Interviewer: What is the target, and where is the site?

Designer: It is an unannotated protein from a Blastococcus bacterium, possibly just one domain of that protein. The site combines helices, strands and loops.

Interviewer: The target sequence is: MTEAKEQTSVLLNEWSGKLPVFTPSAVDASIGIFGTGSSVIESLKEFISSIPEHGYIAIMAYLDRADDGAITELRKILAHKTKRPVTFGWGPRFLHSTGQFHKGGQRNGAFLQITGACTIDFEIPGKNFGFETLLMAQALGDGRALESRSYPLLRLHLNDREHGIGELLEAARQL

The starting binder, a nanobody, is: DVQLVESGGGLVQPGGSLRLSCAASESISGIFNLAWYRQGPGEQRELVAVISRSGSTKYADSVKGRFTISRDNAKNMVYLLMSNLRPEDTAVYYCNRNQLGPWGQGTQVTVSS

Modelled complex:
């Protein structure tokens, strides 16, 4: 059992099936920032400054592959702007241990989590929590695992996924 | 898991000052964001201040100019220096790593004449 998977279960138990209210440190248009910047651009600049010397950026999108595909452009934009290797992956398939990023040698990743609001938290049969709650527990569980390894971590939450994706891409282009 | 333990709360008069401390069980030098939150009776927990690994800070509007967050990576400590305290600052104060939990017991701050 991976550390990230264990933390997802821990979070779901802590929440007792109810998604907590998370208070961002700032809101830039429709994007909630979980960091120190007052804008998405500021937050991205600080995040980029935190990348290890030989490090890469891993984008972790806890979004809907079918509806939110435009977010995949973020990889190309950040790779161009930072001149760093940039990976992109869809959640919830990030339930694999962050230790898999270390298999076969040393890795110096910086992790950018993109989460988003759901208009409906669809029920999961046999569970006391919905799909939005599960997806958020997976995102925060991944966050716990990454921070336990001292990896840089920034989370941006799209309060409106349709407009937020565009706002995020535009901010990244201005880096 | 990093355990965070809050201390330094107490009863203080309006206009007074307090310094809250948050002791971490493990190194915090690699943790990118550490923050203080507070929760009053019957209220939702709200962000007070956040500090990045590089030392950048962000404050809630209600505490700007009065509170200062800092971190001492060598001592594995996070601090909140609270000045010019007001009755509306009365709450249980918590530190956390960007709301990832787990939450500690918190430390009570009561501002009353």

How should we read the results?

Designer: The complex structures and the binding effects inferred from them are all computed, not measured. Numbering runs sequentially along each chain, not by an antibody scheme.

Interviewer: What does Q99L do in the binder's CDR3?

Designer: The starting design has no reliable pose, so Q99 has no assignable partners. Leucine is predicted to be damaging. The pose stays uncertain, leaving no contacts to explain why.

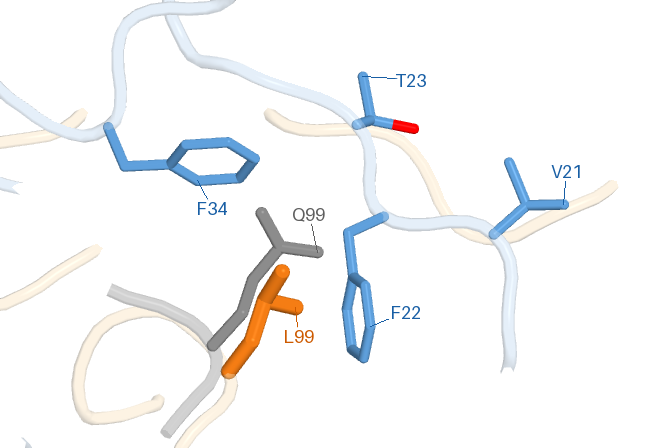
Q99L with target V21, F22, T23 and F34, showing the old side chain in gray, the new one in orange and target residues in blue. Dashes in these pictures mark polar contacts in a single prediction; only those that persist from model to model count as bonds in the text.

Interviewer: What about G30A in CDR1 together with R97I in CDR3?

Designer: Neither original residue has dependable contacts. The pair is predicted to be damaging relative to the start. The binder still fails to settle, and the two effects cannot be separated.

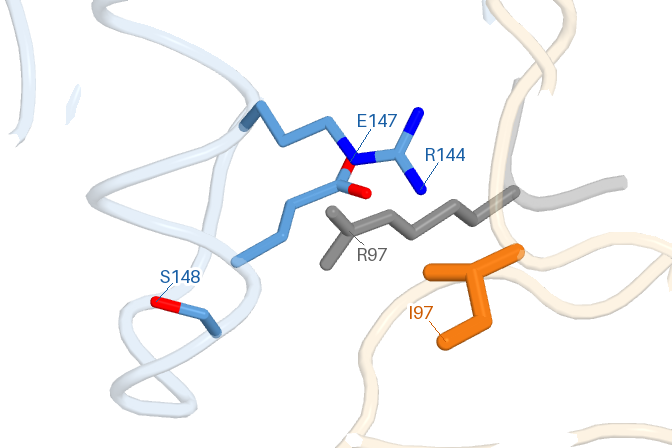
R97I with target R144, E147 and S148.

Interviewer: And G30T with I51Y in CDR2?

Designer: Their starting contacts are equally unclear. This design is also predicted to be damaging, with no trustworthy placement to suggest which mutation is responsible.

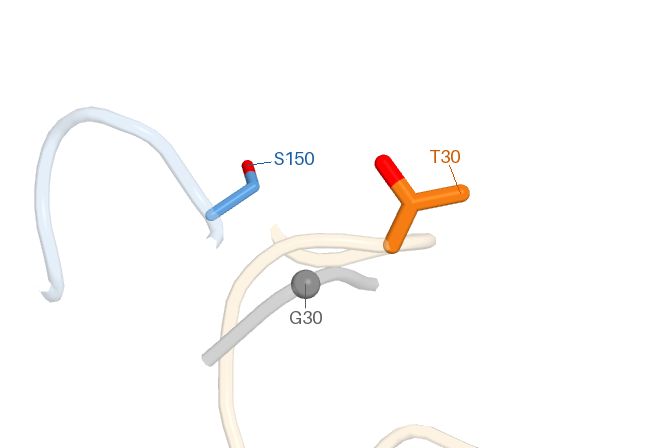
G30T with target S150.

Interviewer: How does R97Q fare alone?

Designer: R97 has no defined partner yet, and replacing it is predicted to be damaging. The positive charge may matter, though the pose remains too uncertain to show how.

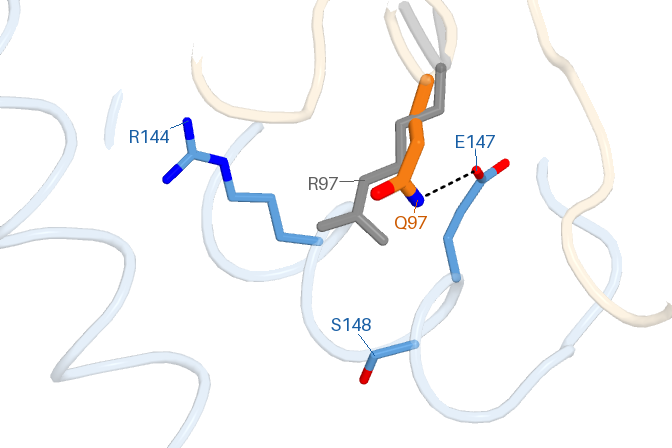
R97Q with target R144, E147 and S148.

Interviewer: What happens with G101V in CDR3?

Designer: What G101 touches is unknown. Valine is predicted to be damaging, so the start remains the best design so far. No clear pose emerges, but a branched side chain might restrict a turn that glycine allows.

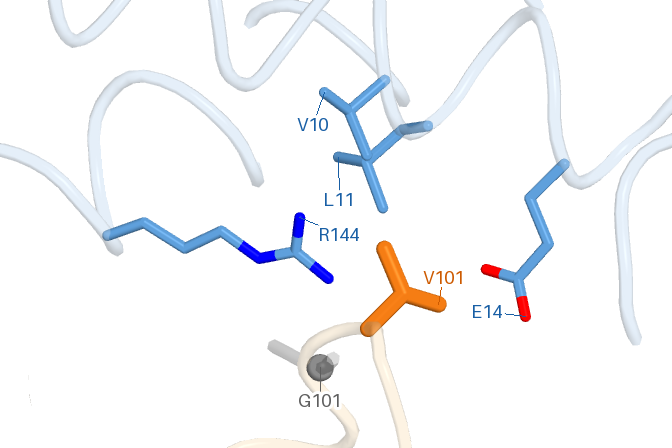
G101V with target V10, L11, E14 and R144.

Interviewer: Suppose F32M in CDR1 is combined with Q99D.

Designer: Neither F32 nor Q99 can be placed against the target. Together the mutations are predicted to be strongly advantageous, and both are carried forward. M32 now rests against target S50, while D99 lies against target F22 and F34 and hydrogen-bonds to the backbone of T23. A flexible hydrophobic side chain and a short hydrogen-bond acceptor may help the loops settle, but neither can take the credit alone.

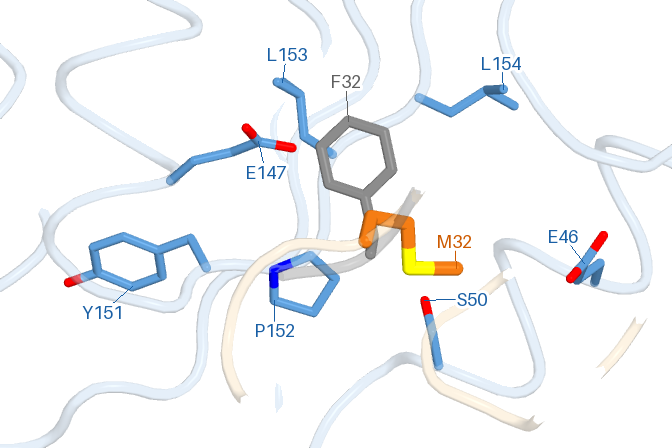
F32M with target E46, S50, E147, Y151, P152, L153 and L154.

Interviewer: From there, what does S52P do in CDR2?

Designer: S52 hydrogen-bonds to target E46. Proline is predicted to be damaging. It touches target T36, but has no hydroxyl for that bond. Binder K58 also loses its contact with target T36, and binder R97 its salt bridge to target E147, suggesting that the rigid ring disturbs the wider fit.

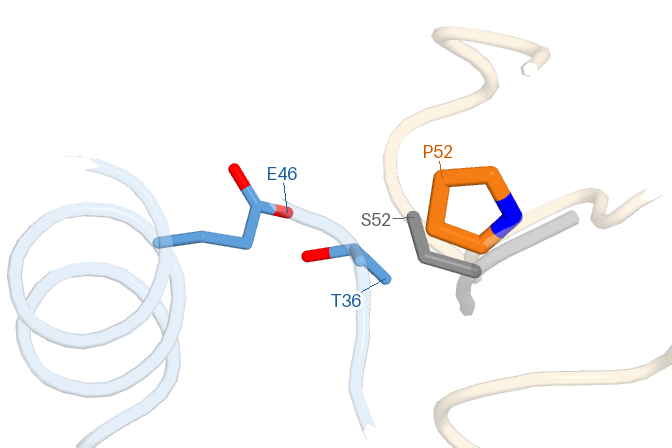
S52P with target T36 and E46.

Interviewer: And S29A in CDR1?

Designer: S29 makes no consistent contact with the target. The mutation is predicted to be advantageous and joins the best design so far. Alanine makes no consistent contact either, but binder N33 gains a hydrogen bond to the target's F34 backbone. Binder N98 trades its bonds to target S25 and F34 for one to the G35 backbone, and D99 leaves target F22 and forms a salt bridge with R144. The benefit looks indirect, perhaps through the shape of CDR1.

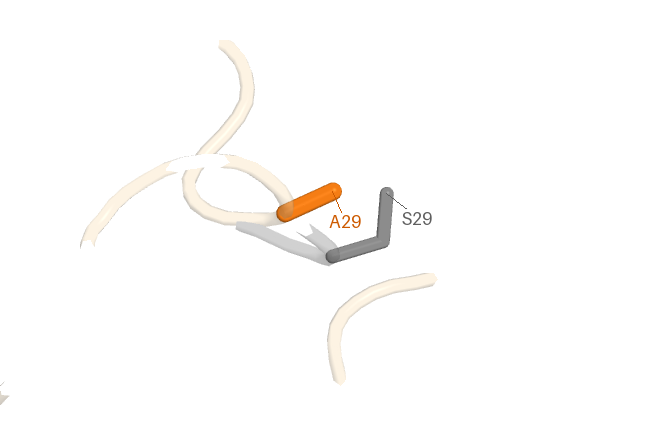
S29A, with no target residue close enough to be drawn.

Interviewer: What about its neighbour, with G30S?

Designer: G30 only grazes target E147 and S150. Serine is predicted to be severely damaging. It gains a hydrogen bond to the E147 backbone and sits against S150, yet binder L100 loses target W15 and L140, and binder Y37 loses target T23. Making room for a side chain here may cost more packing elsewhere than the new bond repays.

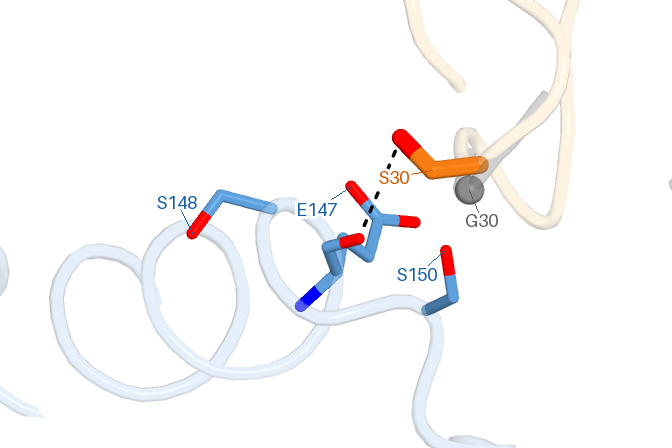
G30S with target E147, S148 and S150.

Interviewer: How do V50A in CDR2 and P102K in CDR3 fare together?

Designer: V50 lies against target G35 and T36, and P102 against target E14. The combination is predicted to be very damaging. A50 has no lasting contact, and K102 only brushes E14 despite their opposite charges. The bonds from binder N33 and N98 to the target backbone also disappear. Lost valine bulk, lost proline rigidity or both could be responsible.

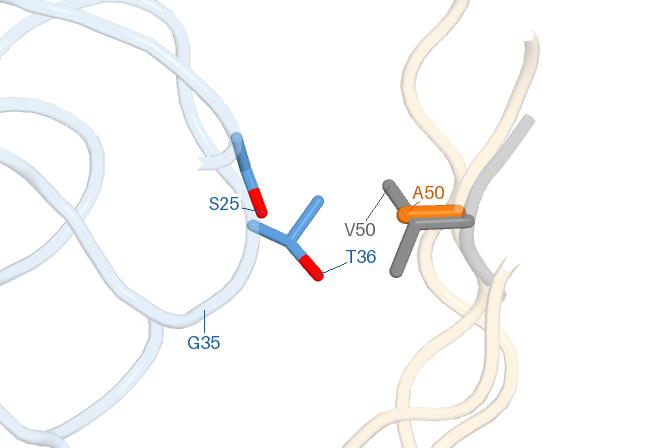
V50A with target S25, G35 and T36.

Interviewer: What does N98G do in CDR3?

Designer: N98 hydrogen-bonds to the backbone of target G35. Removing its side chain is predicted to be highly damaging. Glycine keeps no stable contact, and the salt bridges from binder R97 and D99 to target E147 and R144 both go. An empty space and a looser backbone probably unsettle the loop.

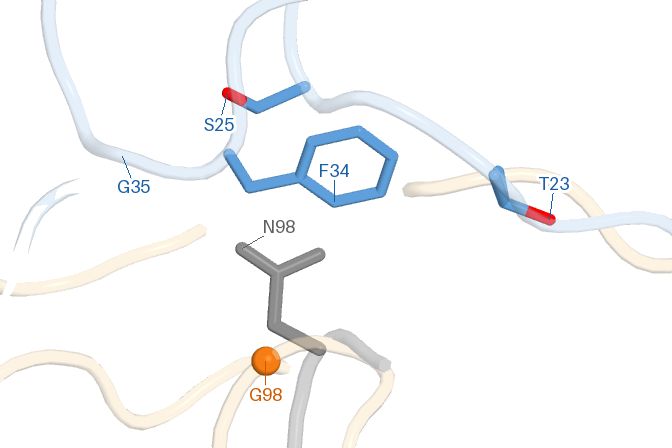
N98G with target T23, S25, F34 and G35.

Interviewer: And D99N?

Designer: D99 forms the salt bridge with target R144. Its neutral counterpart is predicted to be damaging. N99 instead meets target F22 and bonds to the T23 backbone, while neighbouring hydrogen bonds rearrange. The two side chains are similar in size, so the lost charge is the likely cause.

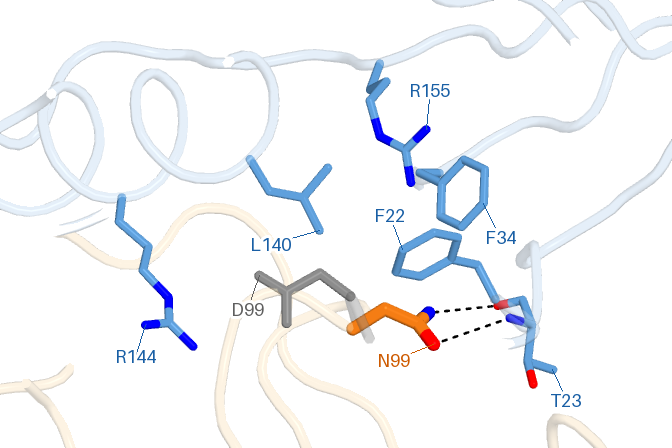
D99N with target F22, T23, F34, L140, R144 and R155.

Interviewer: What happens with R53H in CDR2?

Designer: R53 leans on target S150 and hydrogen-bonds to its backbone. Histidine is predicted to be tolerated, with essentially no change, and is not adopted. The binder shifts, placing H53 against target E46 and S50, and binder M32 against target E46 and F47. These contacts may offset the losses, which include the D99 salt bridge.

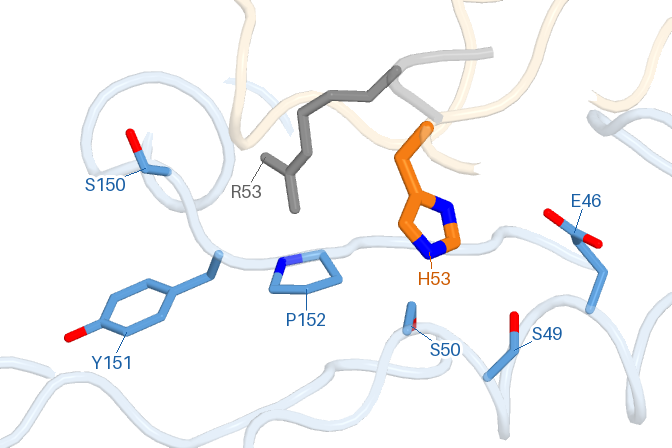
R53H with target E46, S49, S50, S150, Y151 and P152.

Interviewer: How about R97E?

Designer: R97 forms a salt bridge with target E147 and lies against target R144, despite the two arginines' like charges. Reversing its charge is predicted to be severely damaging, and the binder no longer has a dependable pose. Glutamate might seem a good partner for R144, but it would repel E147. Along with the earlier glutamine result, this suggests that pairing with E147 matters more.

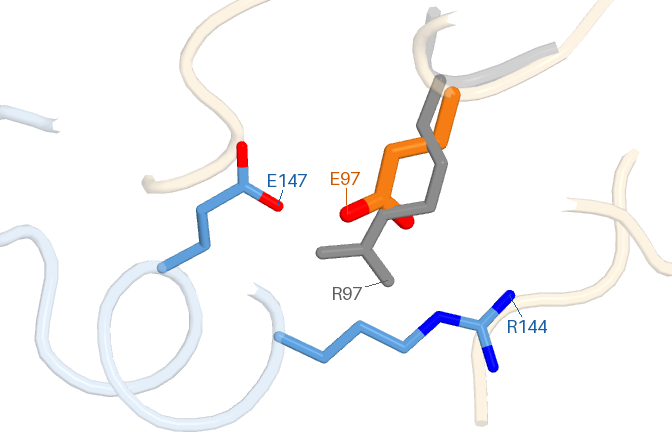
R97E with target R144 and E147.

Interviewer: What does N98D do?

Designer: In the best design so far, N98 still bonds to the target's G35 backbone. Aspartate is predicted to be tolerated but brings no gain, so asparagine stays. D98 loses that bond and only skims target F34, which suggests that the bond itself is dispensable.

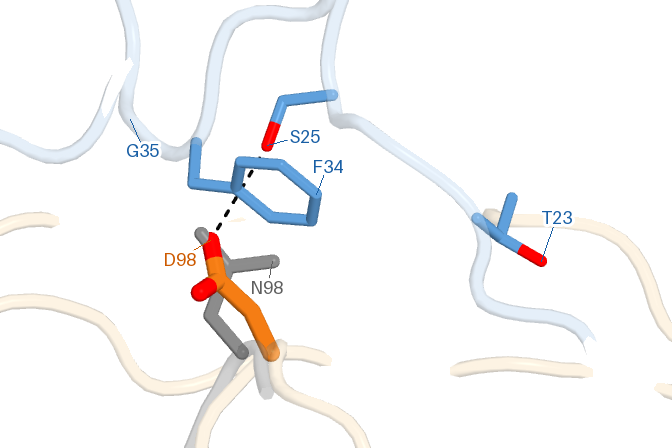
N98D with target T23, S25, F34 and G35.

Interviewer: And N98F?

Designer: It replaces the same asparagine bonded to target G35. Phenylalanine is predicted to be advantageous and is kept. Its ring packs against target S25, F34 and G35. Binder K58 gains target S25 and D99 gains target L140, although binder Y37 and L100 give up some packing. Filling this space seems to be what counts: glycine leaves it empty, asparagine and aspartate occupy part of it, and an aromatic ring covers more.

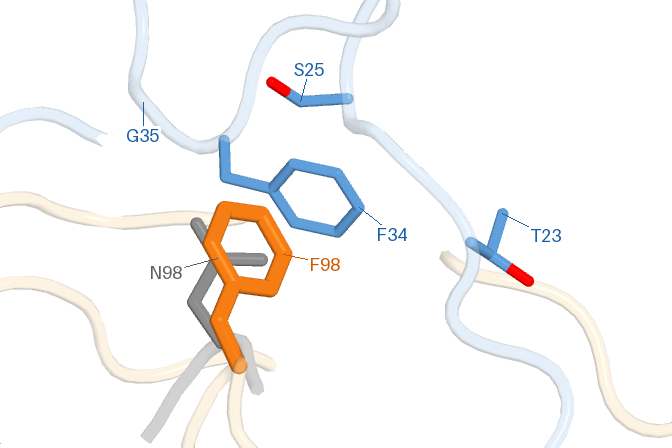
N98F with target T23, S25, F34 and G35.

Interviewer: What about G30N together with R53L?

Designer: G30 lightly touches target E147 and S150, while R53 rests on S150 and now bonds to the backbones of target S150 and Y151. This pair is predicted to be strongly damaging. The binder moves, N30 meets S150, and L53 finds no steady partner. The backbone bond from binder M32 to target E147 is also lost. Crowding at position 30 would fit the serine result, but losing the arginine's bonds may contribute too.

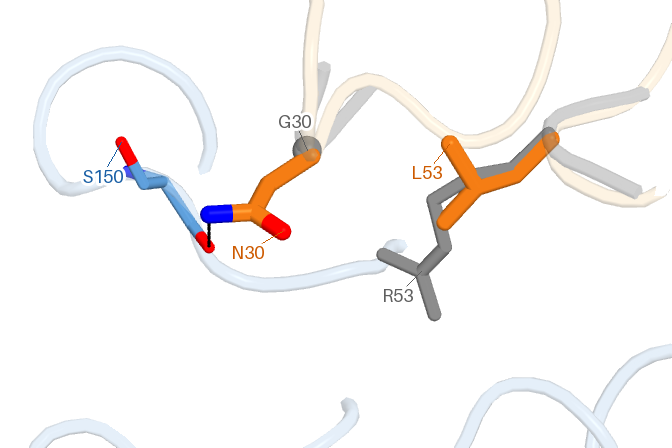
R53L and G30N with target S150, with the old binder laid onto the new pose.

Interviewer: Which design is best overall?

Designer: The one carrying S29A, F32M, N98F and Q99D. It is predicted to be far better than the start, and its interface is modelled with confidence.

Its sequence is: DVQLVESGGGLVQPGGSLRLSCAASESIAGIMNLAWYRQGPGEQRELVAVISRSGSTKYADSVKGRFTISRDNAKNMVYLLMSNLRPEDTAVYYCNRFDLGPWGQGTQVTVSS

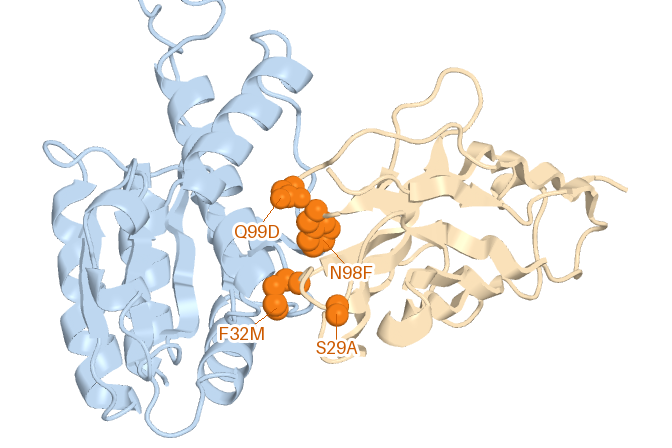
The whole final complex, with the target pale blue, the binder pale orange and side chains that differ from the start as orange spheres.

Interviewer: So what does this target want from a binder?

Designer: The predictions favor a CDR3 that matches both charges on a target helix, with binder R97 facing E147 and binder D99 facing R144. They also favor an aromatic residue at binder position 98, covering target S25, F34 and G35. Binder L100 and P102 add packing against target F22 and E14, respectively.

In CDR1, the favored design has alanine at 29, glycine at 30 and methionine at 32, though the methionine's own contribution is never isolated. M32 ends up against target E147 and L153, and binder N33 bonds to the target's F34 backbone. In CDR2, V50, S56 and K58 gather around target T36, while R53 reaches the target backbone at S150 and Y151, with histidine tolerated in a shifted pose.

The predictions argue against removing the charges at binder positions 97 and 99, placing glycine at 98 or proline at 52, adding a side chain at 30, or combining V50A with P102K. They favor a new contact only when the interface as a whole can accommodate it.